User: The target is a BON domain-containing protein. Its sequence: MYMPWPLPDENWFADTSRQPEPDHEDLRLEALVAQRLSIDWTTRRQQITVAVQNRVVILAGVVSNANARQVAADLAYDVPGVFDICNTLRLSGPRRSHR

The starting design is an 81-residue minibinder: SSSSSARKLRAAVRAANLFVREVAETVKELGRKLSERERAAVIASMELFMDKAAEKLGLSEDNVEAAMSFARRRLERIFAQ

In silico complex, binder last:
Amino acid sequence: MYMPWPLPDENWFADTSRQPEPDHEDLRLEALVAQRLSIDWTTRRQQITVAVQNRVVILAGVVSNANARQVAADLAYDVPGVFDICNTLRLSGPRRSHR
Amino acid sequence: SSSSSARKLRAAVRAANLFVREVAETVKELGRKLSERERAAVIASMELFMDKAAEKLGLSEDNVEAAMSFARRRLERIFAQ
């Protein structure tokens, strides 16, 4: 019987030879994107988390409206050096108001 | 978002990227395309790996979901080769 893919073991995270050095350009892009989101009126009050890997910007969190979701992606894409956007921002659900 | 939240997201994405890199190398060594069963097994293994990473690194469900979204897009390209 084949297990075509080994299950990860607990030592994967402890093995420093497997941990690549941080890519400083990815960290720089992350900071620039985060800065733009913190300044722009549409996004500055939203709880948006930014990471960059291999020049791809990952946007995570929950935003209050679709415009904020789109503007966040647009602001990130405008940073020179960004290859792509992985926009995982979700819209907050319908408000459950009690009368 | 806070710098702590960004560190967690970054950690989640880095963990997923390590898994993807290992898959890419293994597929290259195999010298053939993976079957649909094998592709499903890779995805299931990545889910288990990320669950363990989340426990060990204190990652939220949102961190894991974002990292998985990133990783699935990359895995699909590897599977197509």
């Amino acid at each position: 019987m084949y297990m075509p893919w080994p299950l990860p073991d607990e030592n994967w995270f402890a093995d420093t030879s497997r941990q690549p050095e941080p890519d400083h350009e990815d960290l720089r892009l992350e900071a620039l994107v985060a800065q733009r989101l913190s300044i722009d009126w549409t996004t500055r009050r939203q709880q948006i988390t930014v990471a960059v890997q291999n020049r791809v910007v990952i946007l995570a969190g929950v935003v209050s409206n679709a415009n904020a979701r789109q503007v966040a992606a647009d602001l990130a894409y405008d940073v020179p050096g960004v290859f792509d956007i992985c926009n995982t921002l979700r819209l907050s659900g319908p408000r459950r108001s009690h009368r | 978002s806070s710098s702590s939240s960004a560190r967690k997201l970054r950690a989640a994405v880095r963990a997923a990227n390590l898994f993807v890199r290992e898959v890419a190398e293994t597929v290259k060594e195999l010298g053939r395309k993976l079957s649909e069963r094998e592709r499903a097994a890779v995805i299931a293994s990545m889910e288990l790996f990320m669950d363990k990473a989340a426990e060990k690194l204190g990652l939220s469900e949102d961190n894991v979901e974002a990292a998985m979204s990133f990783a699935r897009r990359r895995l699909e390209r590897i599977f197509a080769q």

What does the site look like?

Advisor: The target offers a strand surface, including T49, A51, Q53, I58, D84 and C86, a helix bearing L27 and E30, and an N-terminal stretch rich in rings, including W5, P8, W12 and F13. All structures and outcomes here are computed predictions, not measurements, and real binding may differ. Each candidate is compared with its parent, the best design so far.

User: Which direction does predicted binding move with R10V+S45W?

Advisor: Steeply downward. In the parent, binder R10 forms a salt bridge with target E30 and rests on L27, while binder S45 touches target W5. Valine removes the charge and tryptophan adds bulk, but the candidate cannot be placed reliably, so either could be responsible.

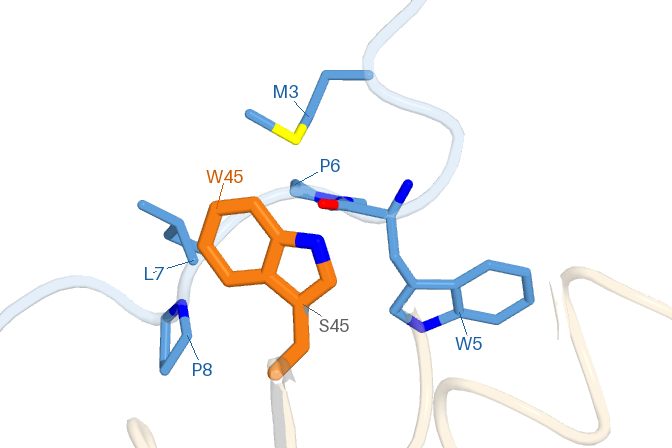
S45W laid onto the parent's pose, with the old side chain gray, the new one orange, and target residues including W5 and P8 blue. Each close-up shows one of several predicted models, with close polar atoms joined by dashes; some don't hold up in repeat predictions, and the text doesn't count them.

User: Good or bad for predicted binding: R10I+K52Y?

Advisor: Very bad. Isoleucine cannot reproduce binder R10's pairing with target E30, and tyrosine replaces a lysine that only grazes target P8 and F13. Losing the salt bridge may matter, though there is no dependable pose to inspect.

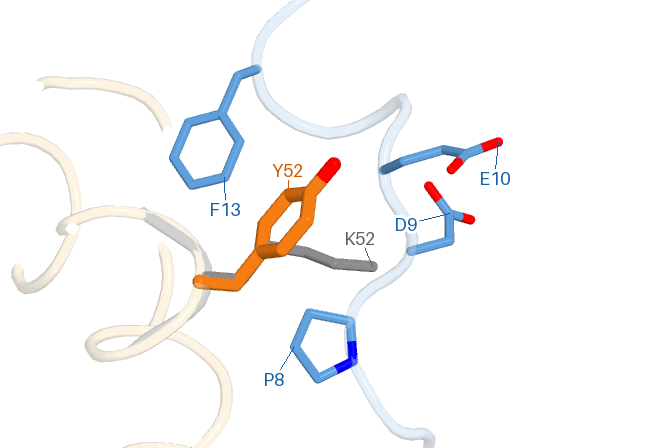
K52Y laid onto the parent's pose, near target P8, E10 and F13.

User: Rate L9Q+R73W as positive, negative or null for predicted affinity.

Advisor: Negative, most likely. Binder L9, in helix 1, covers target T49, V50, A51 and A60; glutamine keeps only T49, perhaps being too polar for this patch. In helix 3, binder W73 lies against target V56, D84 and C86, giving up arginine's polar bonds, while binder R77 takes over the salt bridge to D84.

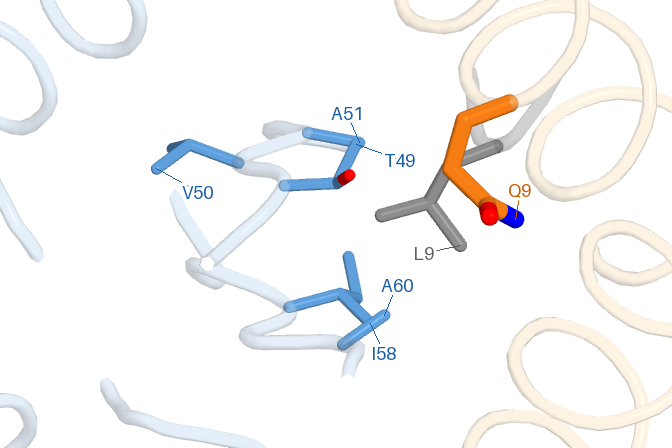
L9Q beside target T49, V50, A51 and A60.

User: With R10Y+D62F, is modelled binding tightened or loosened?

Advisor: Greatly loosened, by the look of it. Uncharged rings replace binder R10, which pairs with target E30, and binder D62, which pairs with target R90. No trustworthy pose emerges, and the edits' effects cannot be separated.

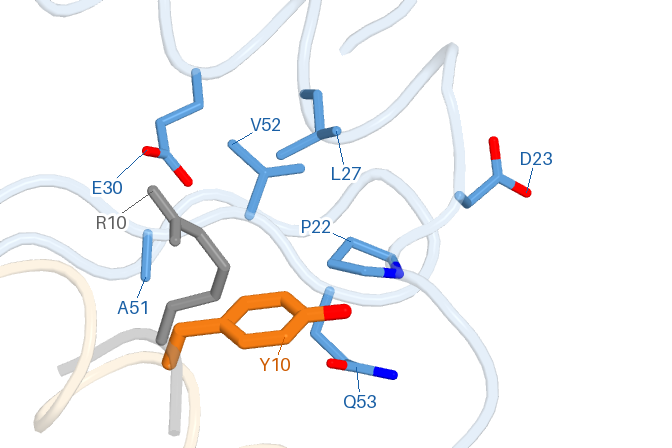
R10Y near target P22, L27 and E30.

User: Is R10L+E22Y predicted to bind better than the parent?

Advisor: No, it is expected to be poorer. Binder L10 merely brushes target A51 and V52, abandoning L27 and E30, a plausible cost of removing the long, charged side chain. Binder position 22 switches from target W12 to W5, and binder S45 loses its contact with W5.

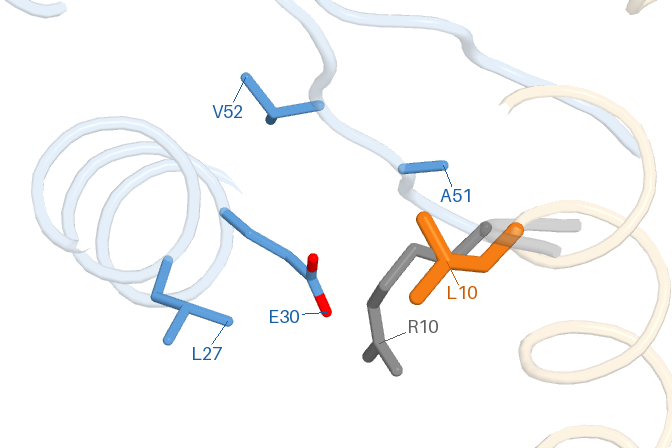
R10L with target L27, E30, A51 and V52.

User: Which way does predicted binding move with S5L+V42M?

Advisor: Nowhere; it stays about flat, so the parent remains. Leucine loses binder S5's hydrogen bond to target T49, while methionine keeps valine's contact with target W5. The pose shifts: binder L9 leaves much of its patch, but binder R10 gains target P22 and Q53, and binder V13 gains target V56. These changes may offset one another.

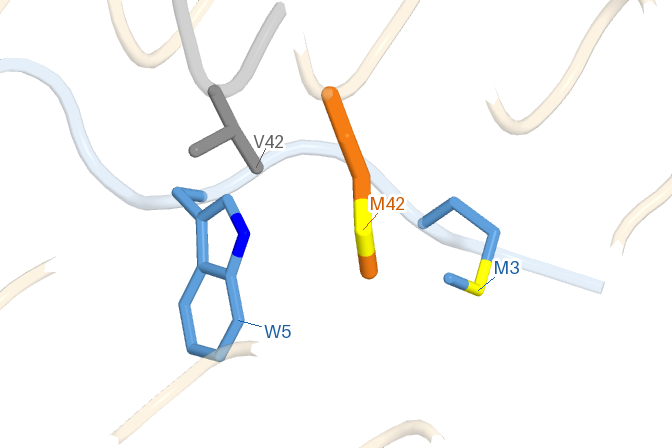
V42M beside target M3 and W5.

User: Is F49I+F70I good or bad for modelled binding?

Advisor: Bad, by a wide margin. In the parent, binder F49 in helix 2 nestles among target P8, W12 and F13, and binder F70 in helix 3 covers target Q53, V56 and I58. Smaller, branched isoleucines may fill these spaces poorly, though the candidate's placement is uncertain.

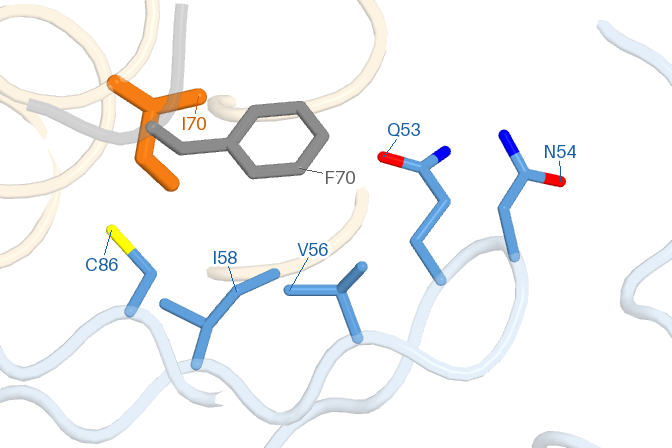
F70I near target Q53, V56 and I58.

User: Is E22W+F70L positive, negative or null for expected affinity?

Advisor: Negative, most likely. Binder W22 reaches beyond glutamate's partner, target W12, to W5, P6, L7 and P8. However, binder L70 retains only target I58, losing Q53 and V56. The missing phenylalanine ring may outweigh the added contacts, although tryptophan could carry its own cost.

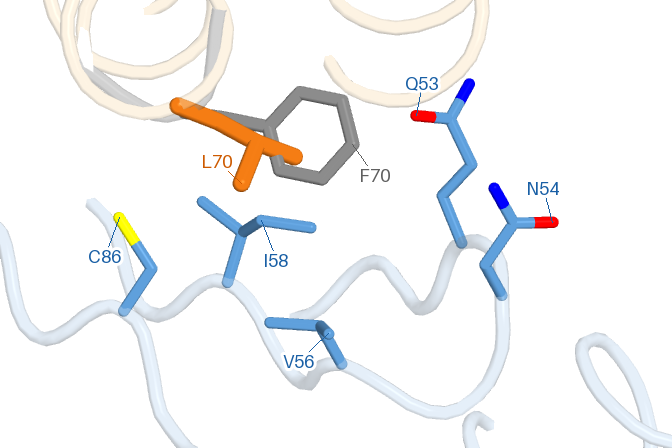
F70L beside target Q53, V56 and I58.

User: Does L9S+A53S tighten or loosen predicted binding?

Advisor: It appears to loosen it sharply. Serine replaces both binder L9, on the target's strands, and binder A53, against target F13. Hydroxyl groups are costly to bury on nonpolar surfaces, which could explain the result, but no reliable pose confirms it.

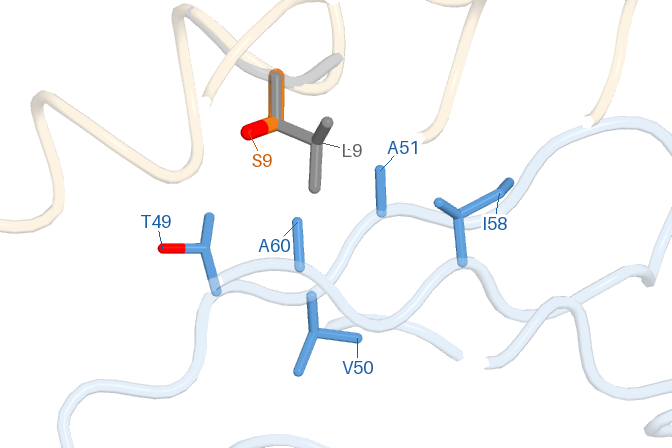
L9S laid onto the parent's pose, by target T49, V50, A51 and A60.

User: Is the L9P+E65F version expected to be a better binder than the parent?

Advisor: No, it is predicted to be much poorer. Binder E65 hardly reaches target R90, whereas binder L9 is well seated on the strands. Proline removes leucine's reach and may distort helix 1. That is an inference, since the complex has no settled arrangement.

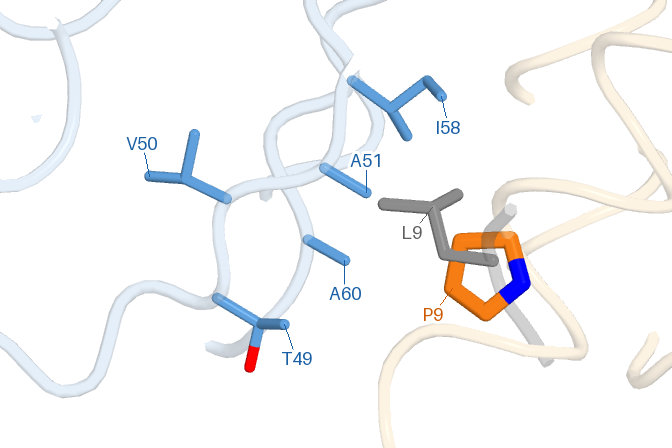
L9P with target T49, V50, A51 and A60.

User: Which direction does computed binding take with K56F+R73H?

Advisor: Downward. Binder F56, in helix 2, keeps lysine's contact with target F13 and adds target E10. Binder H73 hydrogen-bonds to target D84 in place of the salt bridge, and loses both the bond to I85's backbone and the contact with C86. Histidine may be too short to cover that strand, though neither edit is tested alone.

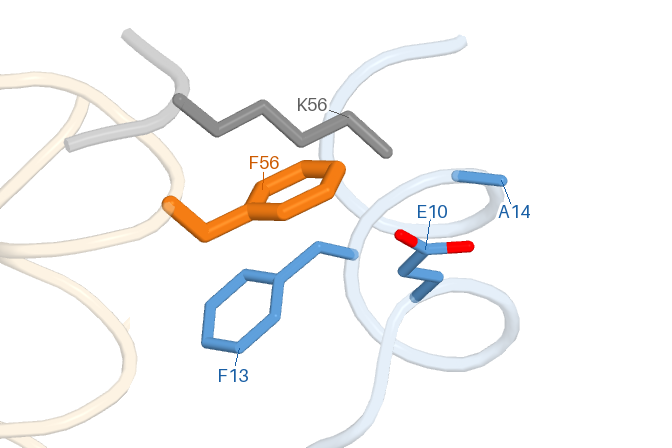
K56F beside target E10, F13 and A14.

User: Good or bad for predicted binding: R10K+V13Y?

Advisor: Very bad. Lysine preserves the charge facing target E30, but not arginine's hydrogen-bonding geometry. Tyrosine may crowd the spot where binder V13 meets target Q53 and I58. Without a credible pose, whether lysine alone would serve remains open.

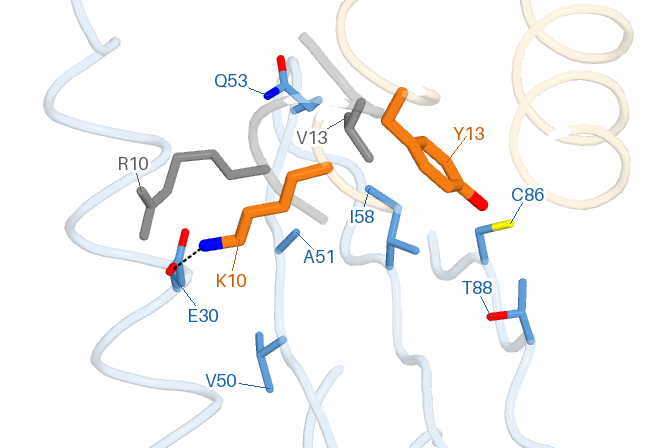
R10K+V13Y near target E30, Q53 and I58.

User: How does N17D+T26I rate for predicted affinity: positive, negative or null?

Advisor: Strongly negative, most likely. Binder N17 lies against target Q53 and hydrogen-bonds to N54, while binder T26 touches target W5. Aspartate adds charge and removes a hydrogen-bond donor; isoleucine removes a hydroxyl. The placement is too uncertain to show which matters.

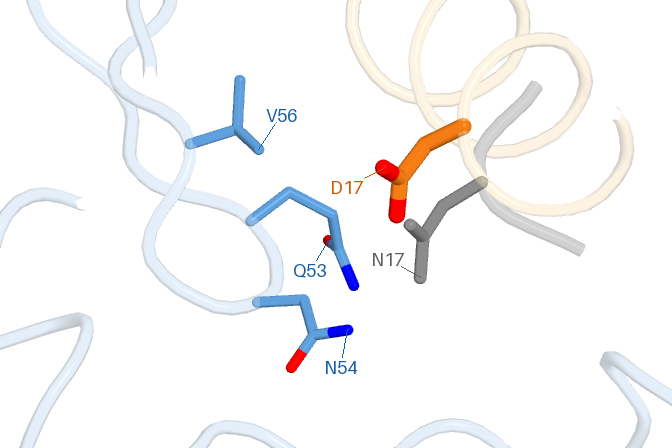
N17D with target Q53, N54 and V56.

User: With R21H+S45N, is modelled binding tightened or loosened?

Advisor: Seemingly neither, so the starting design is still the parent. Histidine gives up binder R21's faint contact with target P20, and binder N45 only skims target W5, L7 and P8, where serine rests on W5. Binder L18 gains target Q19. Both edited positions appear to allow some variation.

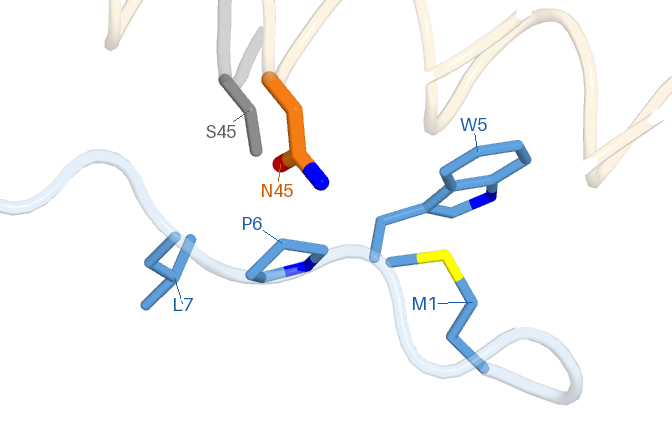
S45N near target W5, P6 and L7.

User: Is L18Y+R73M predicted to bind better than the parent?

Advisor: Yes, it is predicted to be far better, and it becomes the parent. Binder position 18 moves from target P20 to P8 and W12, whose rings suit an aromatic partner. Nearby, binder A15 gains target W12 and binder E22 gains target P8. Binder M73 loses arginine's polar bonds but lays its flexible chain along target D84 and C86. That salt bridge is evidently dispensable here, though neither edit can take sole credit.

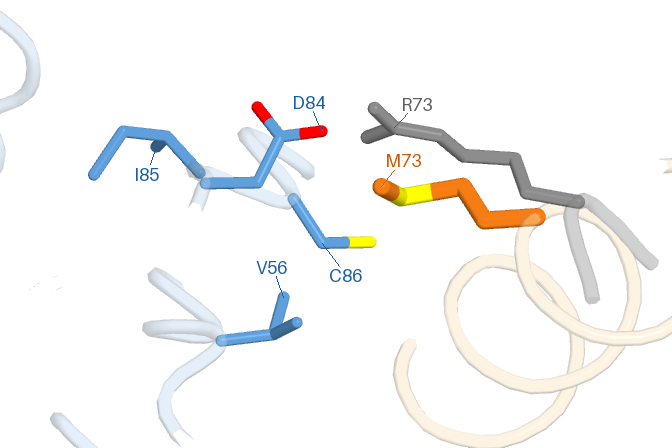
R73M beside target V56, D84, I85 and C86.

User: Which direction does predicted binding move with S5A+D62I?

Advisor: Upward, and both edits carry forward. Binder A5 loses serine's hydrogen bond to target T49. Binder I62 loses aspartate's salt bridge to target R90 and only brushes target A60, G61 and V62. These contacts do not explain the gain; alanine's preference for helices is one possibility.

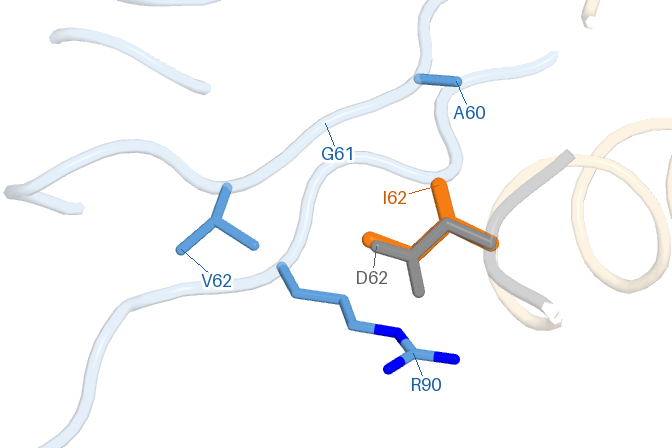
D62I with target A60, G61, V62 and R90.

User: Good or bad for expected binding: V13Q+R74T?

Advisor: Very bad, so the parent stays. Binder Q13 still touches target I58 and now hydrogen-bonds to Q53, while threonine drops binder R74's marginal contact with target N54. Despite gains elsewhere, binder L9 loses target V50 and A60, and binder R14 loses its bond to target Q19. The longer, polar glutamine may unseat helix 1.

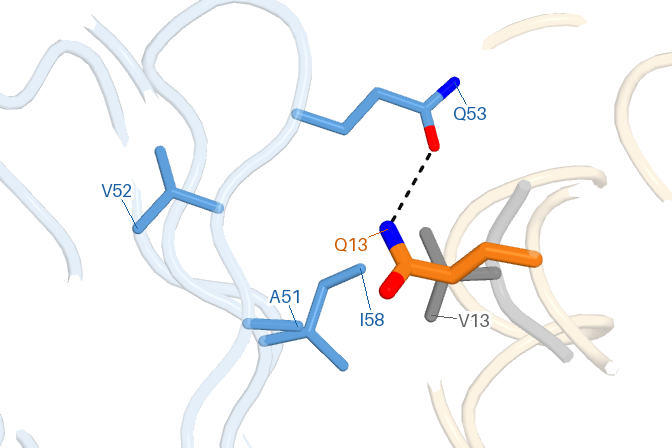
V13Q beside target A51, Q53 and I58.

User: Rate F19Y+S69A as positive, negative or null for predicted affinity.

Advisor: Null, most likely, and neither edit is kept. Binder Y19 exchanges phenylalanine's contact with target P8 for a hydrogen bond to P6's backbone. Binder A69, like serine, scarcely meets target C86 and T88. Contacts lost by binder R14, E22 and S45 may cancel any benefit from the new bond.

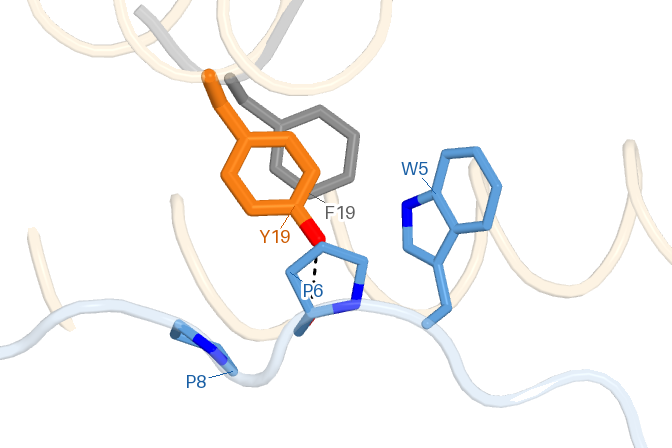
F19Y near target W5, P6 and P8.

User: Which design comes out best overall?

Advisor: The one carrying S5A+L18Y+D62I+R73M, predicted to bind far better than the start, with a confidently modelled interface: SSSSAARKLRAAVRAANYFVREVAETVKELGRKLSERERAAVIASMELFMDKAAEKLGLSEINVEAAMSFARMRLERIFAQ

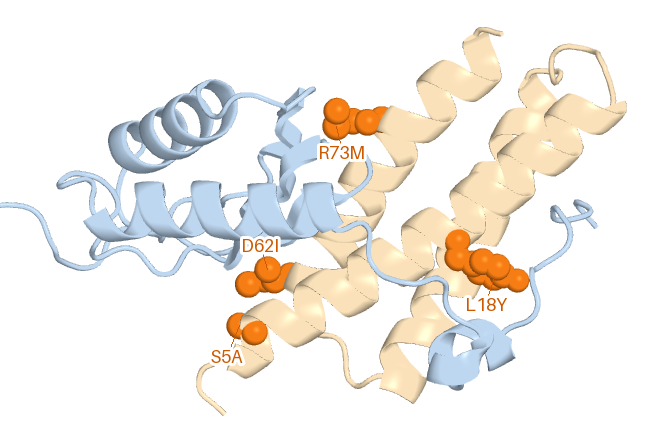
The whole final complex, with the target pale blue, the binder pale orange, and side chains that differ from the start as orange spheres.

User: What does this target want from a binder?

Advisor: Because the edits come in pairs, preferences at single positions are inferences. On the target's strands, the predictions favor fitted nonpolar side chains: binder L9 on the patch around target A51, a compact binder V13 and aromatic F70 against target Q53 and I58, and binder M73 along target D84 and C86. They also favor keeping binder R10 paired with target E30, and binder N17 hydrogen-bonded to target N54.

At the target's N-terminal stretch, they favor rings: binder Y18 against target P8 and W12, with binder F19 and F49 also on P8. Binder V23, T26, L34 and V42 surround target W5, while binder A53, K56 and L57 meet target F13. At the margins, binder A5 and I62 together are preferred to the original polar residues.

The changes to avoid are polar residues or proline at binder position 9, replacement of R10, larger side chains at 13, and smaller ones at 70. Extra contacts elsewhere do not reliably make up for disturbing these positions.